Shaping a nanobody against a CdiI immunity protein

The target is a CdiI immunity protein domain-containing protein from Enterobacterales.

Target sequence: MFIVYLWDKVVGESITALEDFPGNESFLIRDDRCRYPLLSELSNCDMEIFSDEQLGELREEISNLMRYELSGQDVQDYLLSVIALIDQADSDSKSILFSPF

Starting nanobody, numbered sequentially along the chain: QVQLQESGGGLVQAGGSLRLSCAKSGRYLIFLARGWFRQAPGKEREFVAAINLNDDSTNYADSVKGRFTILRDKGMNTAYLQMNSLEPEDTAVYYCAANLVGSFRPSSFRFWGQGTQVTVSS

Every structure and binding outcome here comes from computation, and none from experiment.

What does p.Tyr28Phe/p.Leu32Pro do to the starting binder? Predicted binding is stronger, and this design becomes the baseline. In the binder's CDR1 loop, Phe28 keeps tyrosine's contacts with target Phe21, Asp77 and Tyr78 and its backbone pairing with target Glu19, adding another hydrogen bond there. Pro32 gives up leucine's contact with target Thr16. Neither replacement can be credited alone.

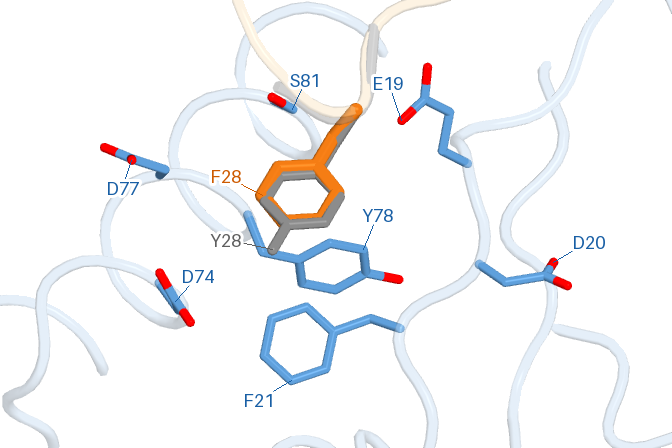
The p.Tyr28Phe site, with the old side chain gray, the new one orange, and target residues including Glu19, Phe21 and Tyr78 blue. In every panel, a dashed line is a polar contact in that particular model; the description keeps to bonds found in a majority of the models.

How does p.Phe28Lys/p.Leu29Ala fare? It makes predicted binding far weaker, with no reliable placement on the target. Lysine brings charge where the ring met target Phe21 and Tyr78, while alanine shortens a side chain that rested on target Ser81 and Ala84. Either could be responsible, and the baseline stays.

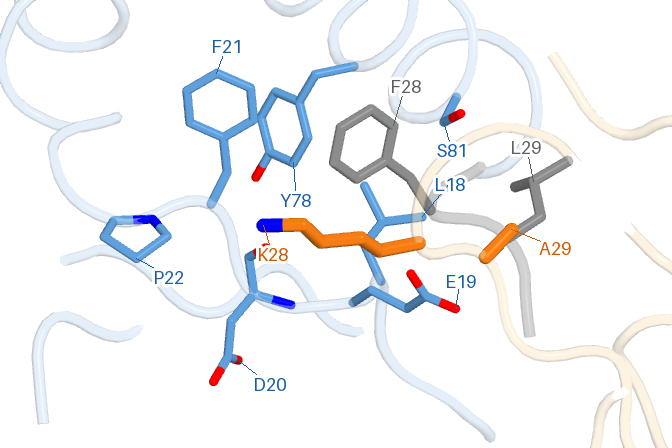
The p.Phe28Lys/p.Leu29Ala variant laid onto the earlier pose, near target Phe21, Tyr78 and Ser81.

What follows from p.Phe28His/p.Val101His? Predicted binding is much weaker, and the complex is too uncertain to read. Histidine is more polar than either original residue, so it may suit neither the target's aromatic patch nor the spot where Val101, in the binder's CDR3 loop, touched target Ile15 and Gln88. Both replacements are dropped.

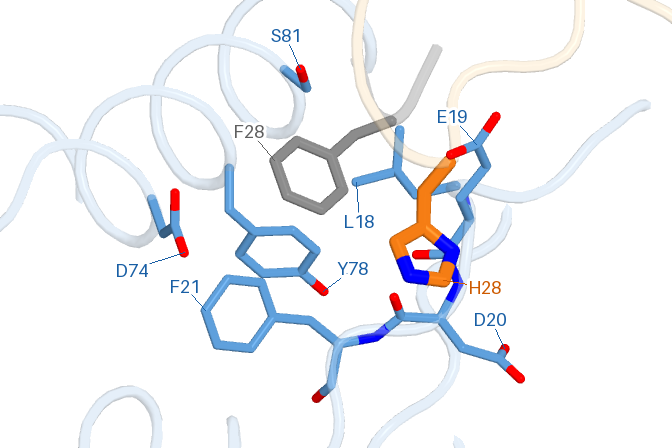
The p.Phe28His replacement on the earlier pose, beside target Phe21 and Tyr78.

And p.Phe28Val/p.Arg110Tyr? This pair is also dropped, with far weaker predicted binding and no dependable pose. Valine lacks the reach of the phenylalanine ring, and tyrosine cannot reproduce the salt bridge from binder Arg110 to target Asp92. Their effects cannot be separated here.

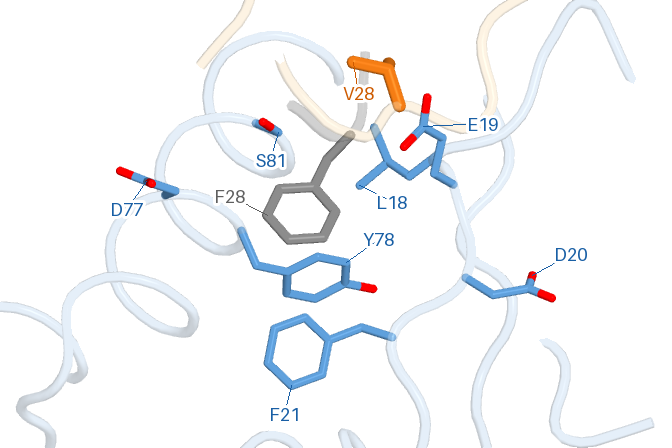
The p.Phe28Val replacement on the earlier pose, near target Phe21, Asp77 and Tyr78.

What does p.Phe28Asn do alone? Predicted binding becomes far weaker, so the baseline keeps Phe28. No trustworthy pose emerges, but a small polar amide is probably a poor substitute for a broad nonpolar ring against target Phe21 and Tyr78.

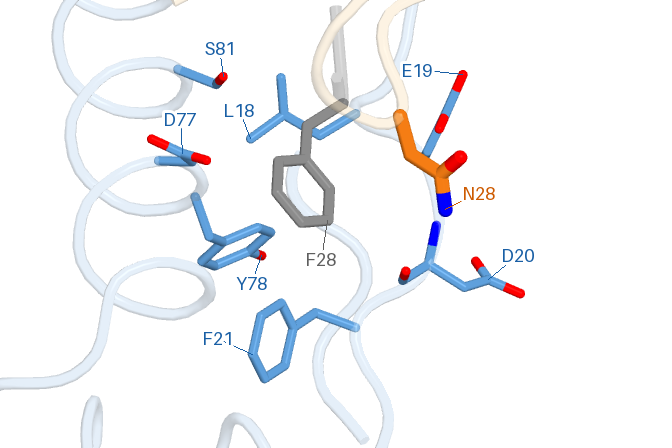
The p.Phe28Asn replacement on the earlier pose, among target Glu19, Phe21 and Tyr78.

How does p.Val101Ile compare with the baseline? Predicted binding is about the same, and valine stays. Isoleucine touches target Ile15 and Gln88 just as valine does, suggesting room for an extra carbon but little to gain from it.

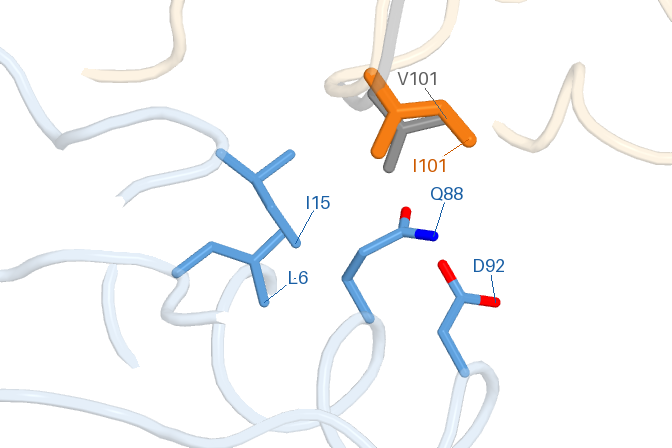
The p.Val101Ile site with target Leu6, Ile15, Gln88 and Asp92.

What happens with p.Leu29Ser/p.Ile30Leu? Much weaker predicted binding rules the pair out, and the binder's position is uncertain. Serine removes nonpolar bulk that lay against target Ser81 and Ala84, while leucine reshapes the side chain that met target Glu19. Either change may matter.

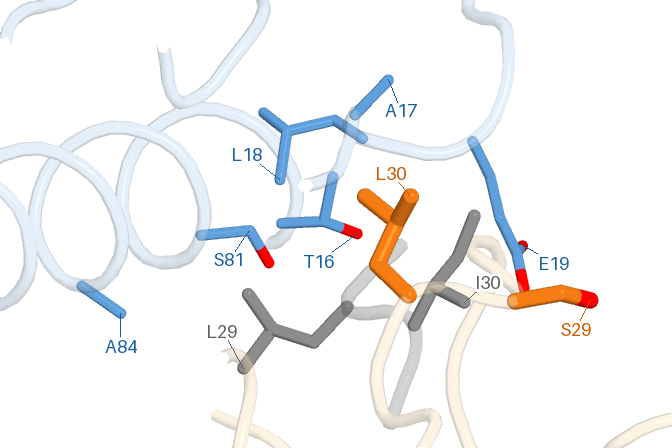
The p.Leu29Ser/p.Ile30Leu variant on the earlier pose, near target Glu19, Ser81 and Ala84.

Where does p.Phe28Met/p.Arg110Leu lead? Predicted binding is weaker, and the baseline holds. Met28 still touches target Glu19, Phe21 and Tyr78, but loses the hydrogen bonds to Glu19 and the contact with Asp77. Leu110 exchanges arginine's polar bonds for packing against target Asp87, Gln88 and Ser91. Elsewhere CDR3 gains contacts while CDR1 loses some, so the replacements may pull in opposite directions.

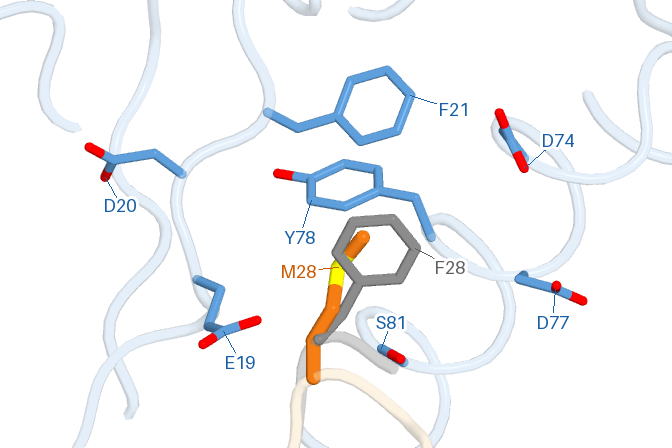
The p.Phe28Met site with target Glu19, Phe21, Asp77 and Tyr78.

What about p.Phe28Glu? Binding is predicted to be far weaker, without a credible pose, and the replacement is discarded. Besides removing the ring, it would put a negative charge near target Glu19 and Asp77, where repulsion is likely.

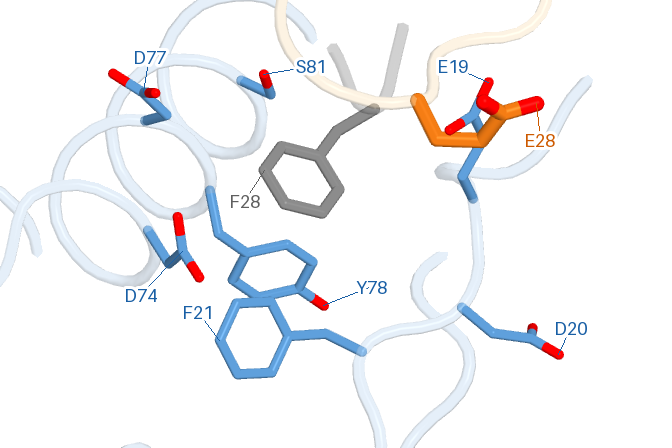
The p.Phe28Glu replacement on the earlier pose, near target Glu19, Asp74 and Asp77.

How does the binder respond to p.Leu100Gln? Its predicted binding is far weaker, so leucine remains. Binder Leu100 lies against Gln88 on a target helix. The variant cannot be placed with confidence, but glutamine is similar in size, which points to polarity as a possible cost.

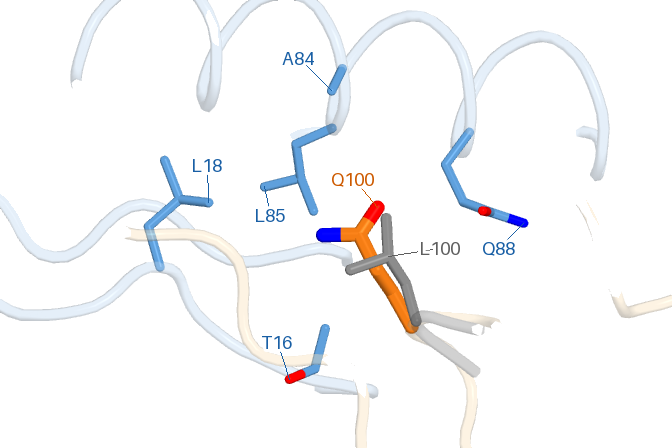
The p.Leu100Gln site with target Ala84, Leu85 and Gln88.

What is the effect of p.Phe28Leu? Predicted binding is again much weaker, the pose is unresolved, and the baseline is unchanged. Leucine is nonpolar, so hydrophobicity alone seems insufficient beside target Phe21 and Tyr78. The ring's size and flat face probably matter too.

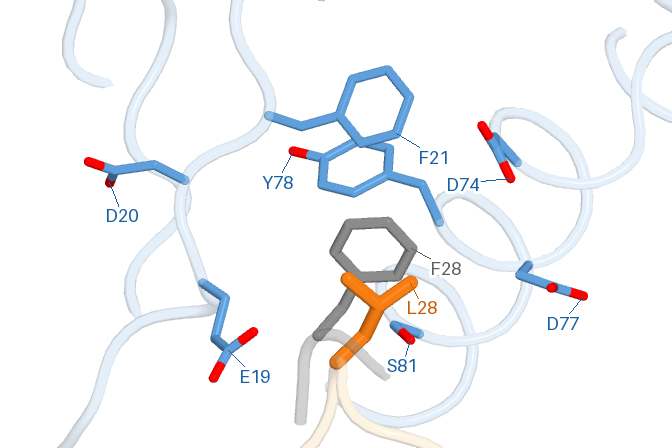
The p.Phe28Leu site with target Phe21, Asp77 and Tyr78.

What does p.Arg110Leu do by itself? It gives stronger predicted binding and joins the baseline. Arginine's hydrogen bond to target Ser91 and salt bridge to Asp92 give way to packing on target Asp87, Gln88 and Ser91. Binder Leu100 gains contact with target Leu85 and a backbone hydrogen bond to Gln88, and binder Val101 reaches target Leu6.

A closer fit of CDR3 appears to outweigh the losses, which include two links to target Glu19: a salt bridge from binder Lys24 and the extra hydrogen bond from binder Phe28. This round also implicates methionine in the earlier p.Phe28Met/p.Arg110Leu result.

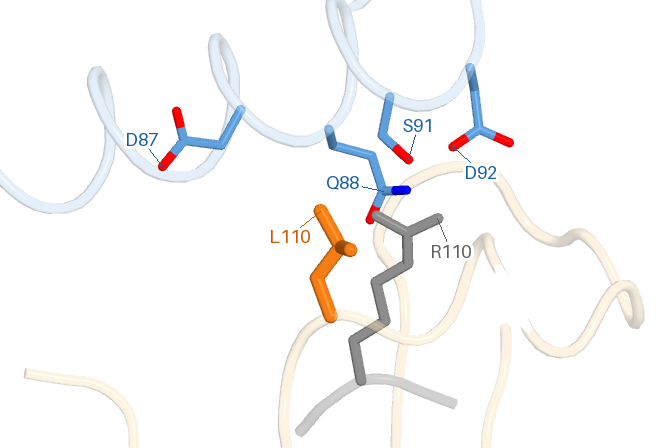
The p.Arg110Leu site with target Asp87, Gln88, Ser91 and Asp92.

Does p.Leu100Ile change anything? Predicted binding is weaker, and leucine is retained. Both side chains touch target Ala84, Leu85 and Gln88, and the backbone hydrogen bond to Gln88 persists. Some contacts shift elsewhere, with binder Leu29 trading target Ala84 for Leu18, but they do not clearly explain the result.

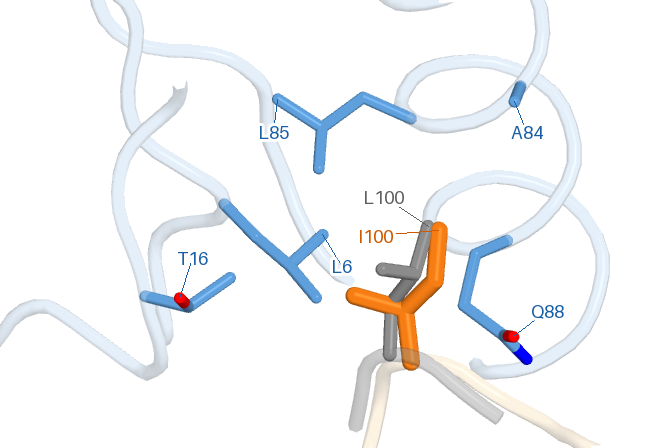
The p.Leu100Ile site with target Ala84, Leu85 and Gln88.

What comes of p.Pro32Glu? Predicted binding grows stronger, making this the new baseline. Proline had no consistent contact, whereas glutamate both rests against target Thr16 and hydrogen-bonds to it. Binder Ile30 gains a backbone hydrogen bond to the same threonine, and binder Arg27 recovers the salt bridge to target Asp77 seen at the start. The new polar partner may help, as may freeing the loop from proline's constraint.

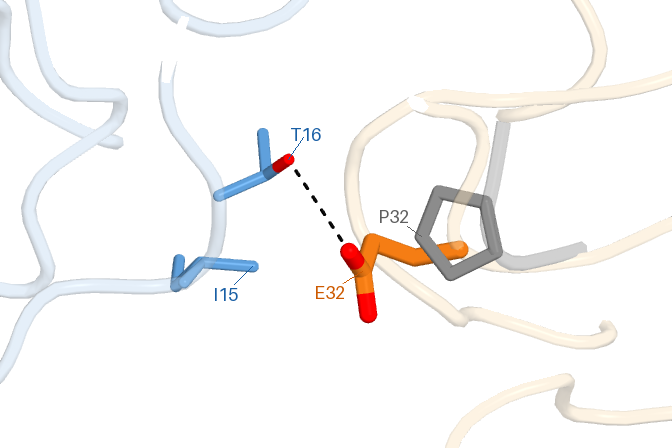
The p.Pro32Glu site with target Ile15 and Thr16.

How does p.Arg27Leu/p.Phe28Leu turn out? Far weaker predicted binding leaves the baseline in place. Leu27 loses arginine's salt bridges to target Asp74 and Asp77 and only grazes Ser81. Leu28 keeps the backbone pairing with target Glu19 and touches Tyr78 and Ser81, but leaves Phe21 and Asp77. Since p.Phe28Leu was already very costly alone, the share due to losing arginine is unknown.

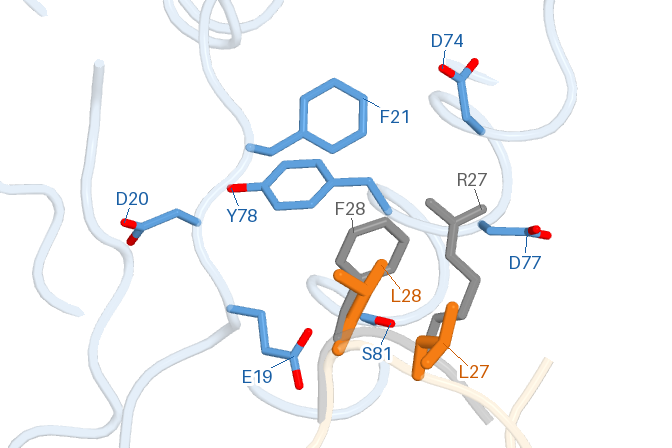
The p.Arg27Leu/p.Phe28Leu sites with target Phe21, Asp74, Asp77 and Tyr78.

And p.Leu100Ala? Binding is predicted to be much weaker, with no settled pose, so it is set aside. A lone methyl group probably cannot fill the space that leucine occupies against target Leu85 and Gln88.

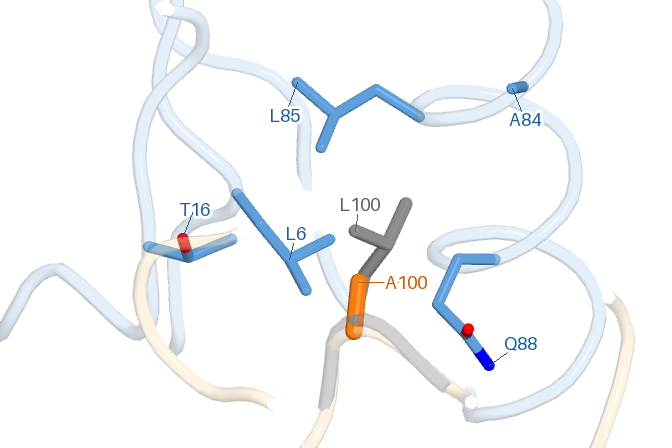
The p.Leu100Ala replacement on the earlier pose, near target Leu85 and Gln88.

What does p.Phe28Tyr/p.Leu110Ile bring? Predicted binding is far weaker, and neither replacement is kept. The modelled binder sits quite differently: Tyr28 leaves the aromatic patch and merely brushes target Gln88 and Asp92, while Ile110 moves from around target Gln88 to Leu18 and Ser81. Tyrosine fitted that patch in the starting design, which casts suspicion on isoleucine or the combination, though this round isolates neither.

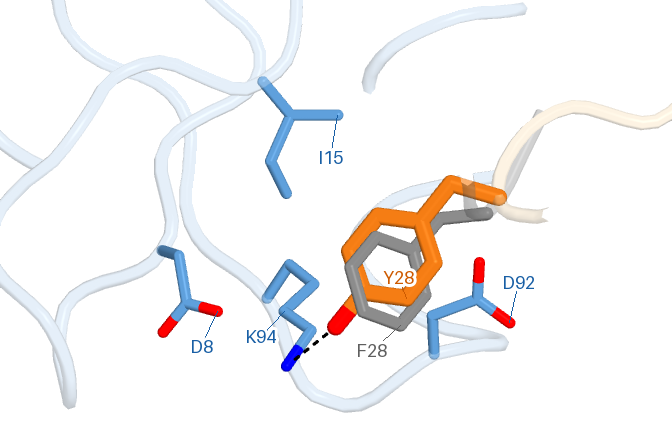
The p.Phe28Tyr site with the old binder laid onto the new pose, near target Asp8, Ile15, Asp92 and Lys94.

How does p.Ile30Lys fare? Predicted binding is essentially unchanged, and the baseline keeps isoleucine. Lysine loses the contact with target Glu19 but preserves the backbone hydrogen bond to Thr16. Added packing by binder Phe28 and a backbone hydrogen bond from binder Ser107 to target Ser91 may offset binder Arg27's lost bonds to target Asp77 and Ser81.

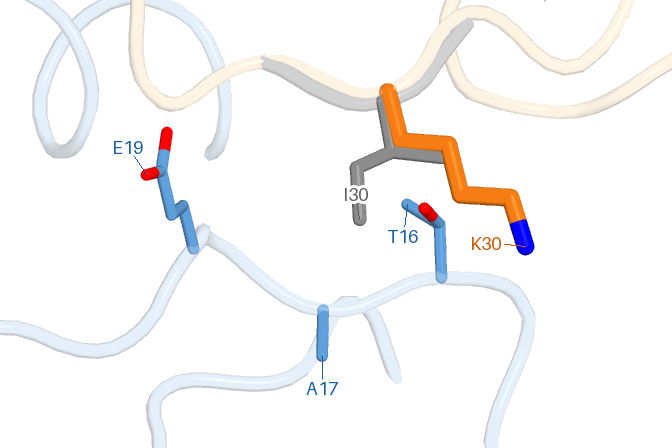
The p.Ile30Lys site with target Thr16, Ala17 and Glu19.

What results from p.Leu110Phe? Predicted binding is weaker, so leucine stays. Phenylalanine still touches target Asp87 and Ser91 but loses Gln88, suggesting that the larger, rigid ring follows this helix surface less well.

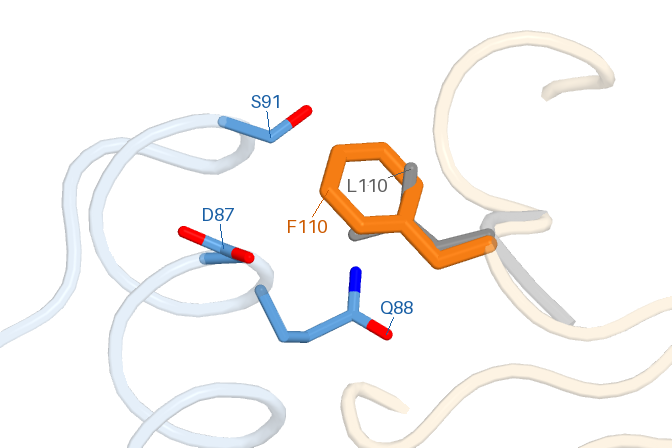
The p.Leu110Phe site with target Asp87, Gln88 and Ser91.

The best design overall carries p.Tyr28Phe/p.Leu32Glu/p.Arg110Leu relative to the start. Its predicted binding is far stronger, and its interface is modelled with confidence.

Final sequence: QVQLQESGGGLVQAGGSLRLSCAKSGRFLIFEARGWFRQAPGKEREFVAAINLNDDSTNYADSVKGRFTILRDKGMNTAYLQMNSLEPEDTAVYYCAANLVGSFRPSSFLFWGQGTQVTVSS

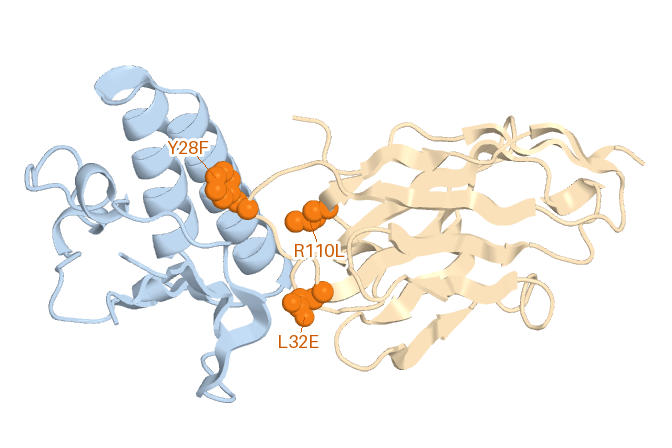
The whole final complex, with the target pale blue, the binder pale orange and the side chains that differ from the start as orange spheres.

The predictions favor a binder that holds this target through CDR1 and CDR3. In CDR1, they favor Phe28 against target Phe21 and Tyr78, with its backbone paired to Glu19, and Glu32 as a hydrogen-bond partner for target Thr16. Binder Arg27 supplies positive charge to target Asp74 and Asp77, and binder Leu29 covers target Ser81 and Ala84, though neither is tested alone. Binder position 30 accepts lysine as well as isoleucine.

In CDR3, the predictions favor leucines at 100 and 110, along the target helix around Gln88, and valine or isoleucine at 101, beside target Ile15. They argue against aliphatic, small polar or charged side chains at binder position 28, against shrinking Leu100, moving its branch or making it polar, and against arginine or phenylalanine in place of Leu110. At these three positions, side-chain shape appears to count alongside hydrophobicity.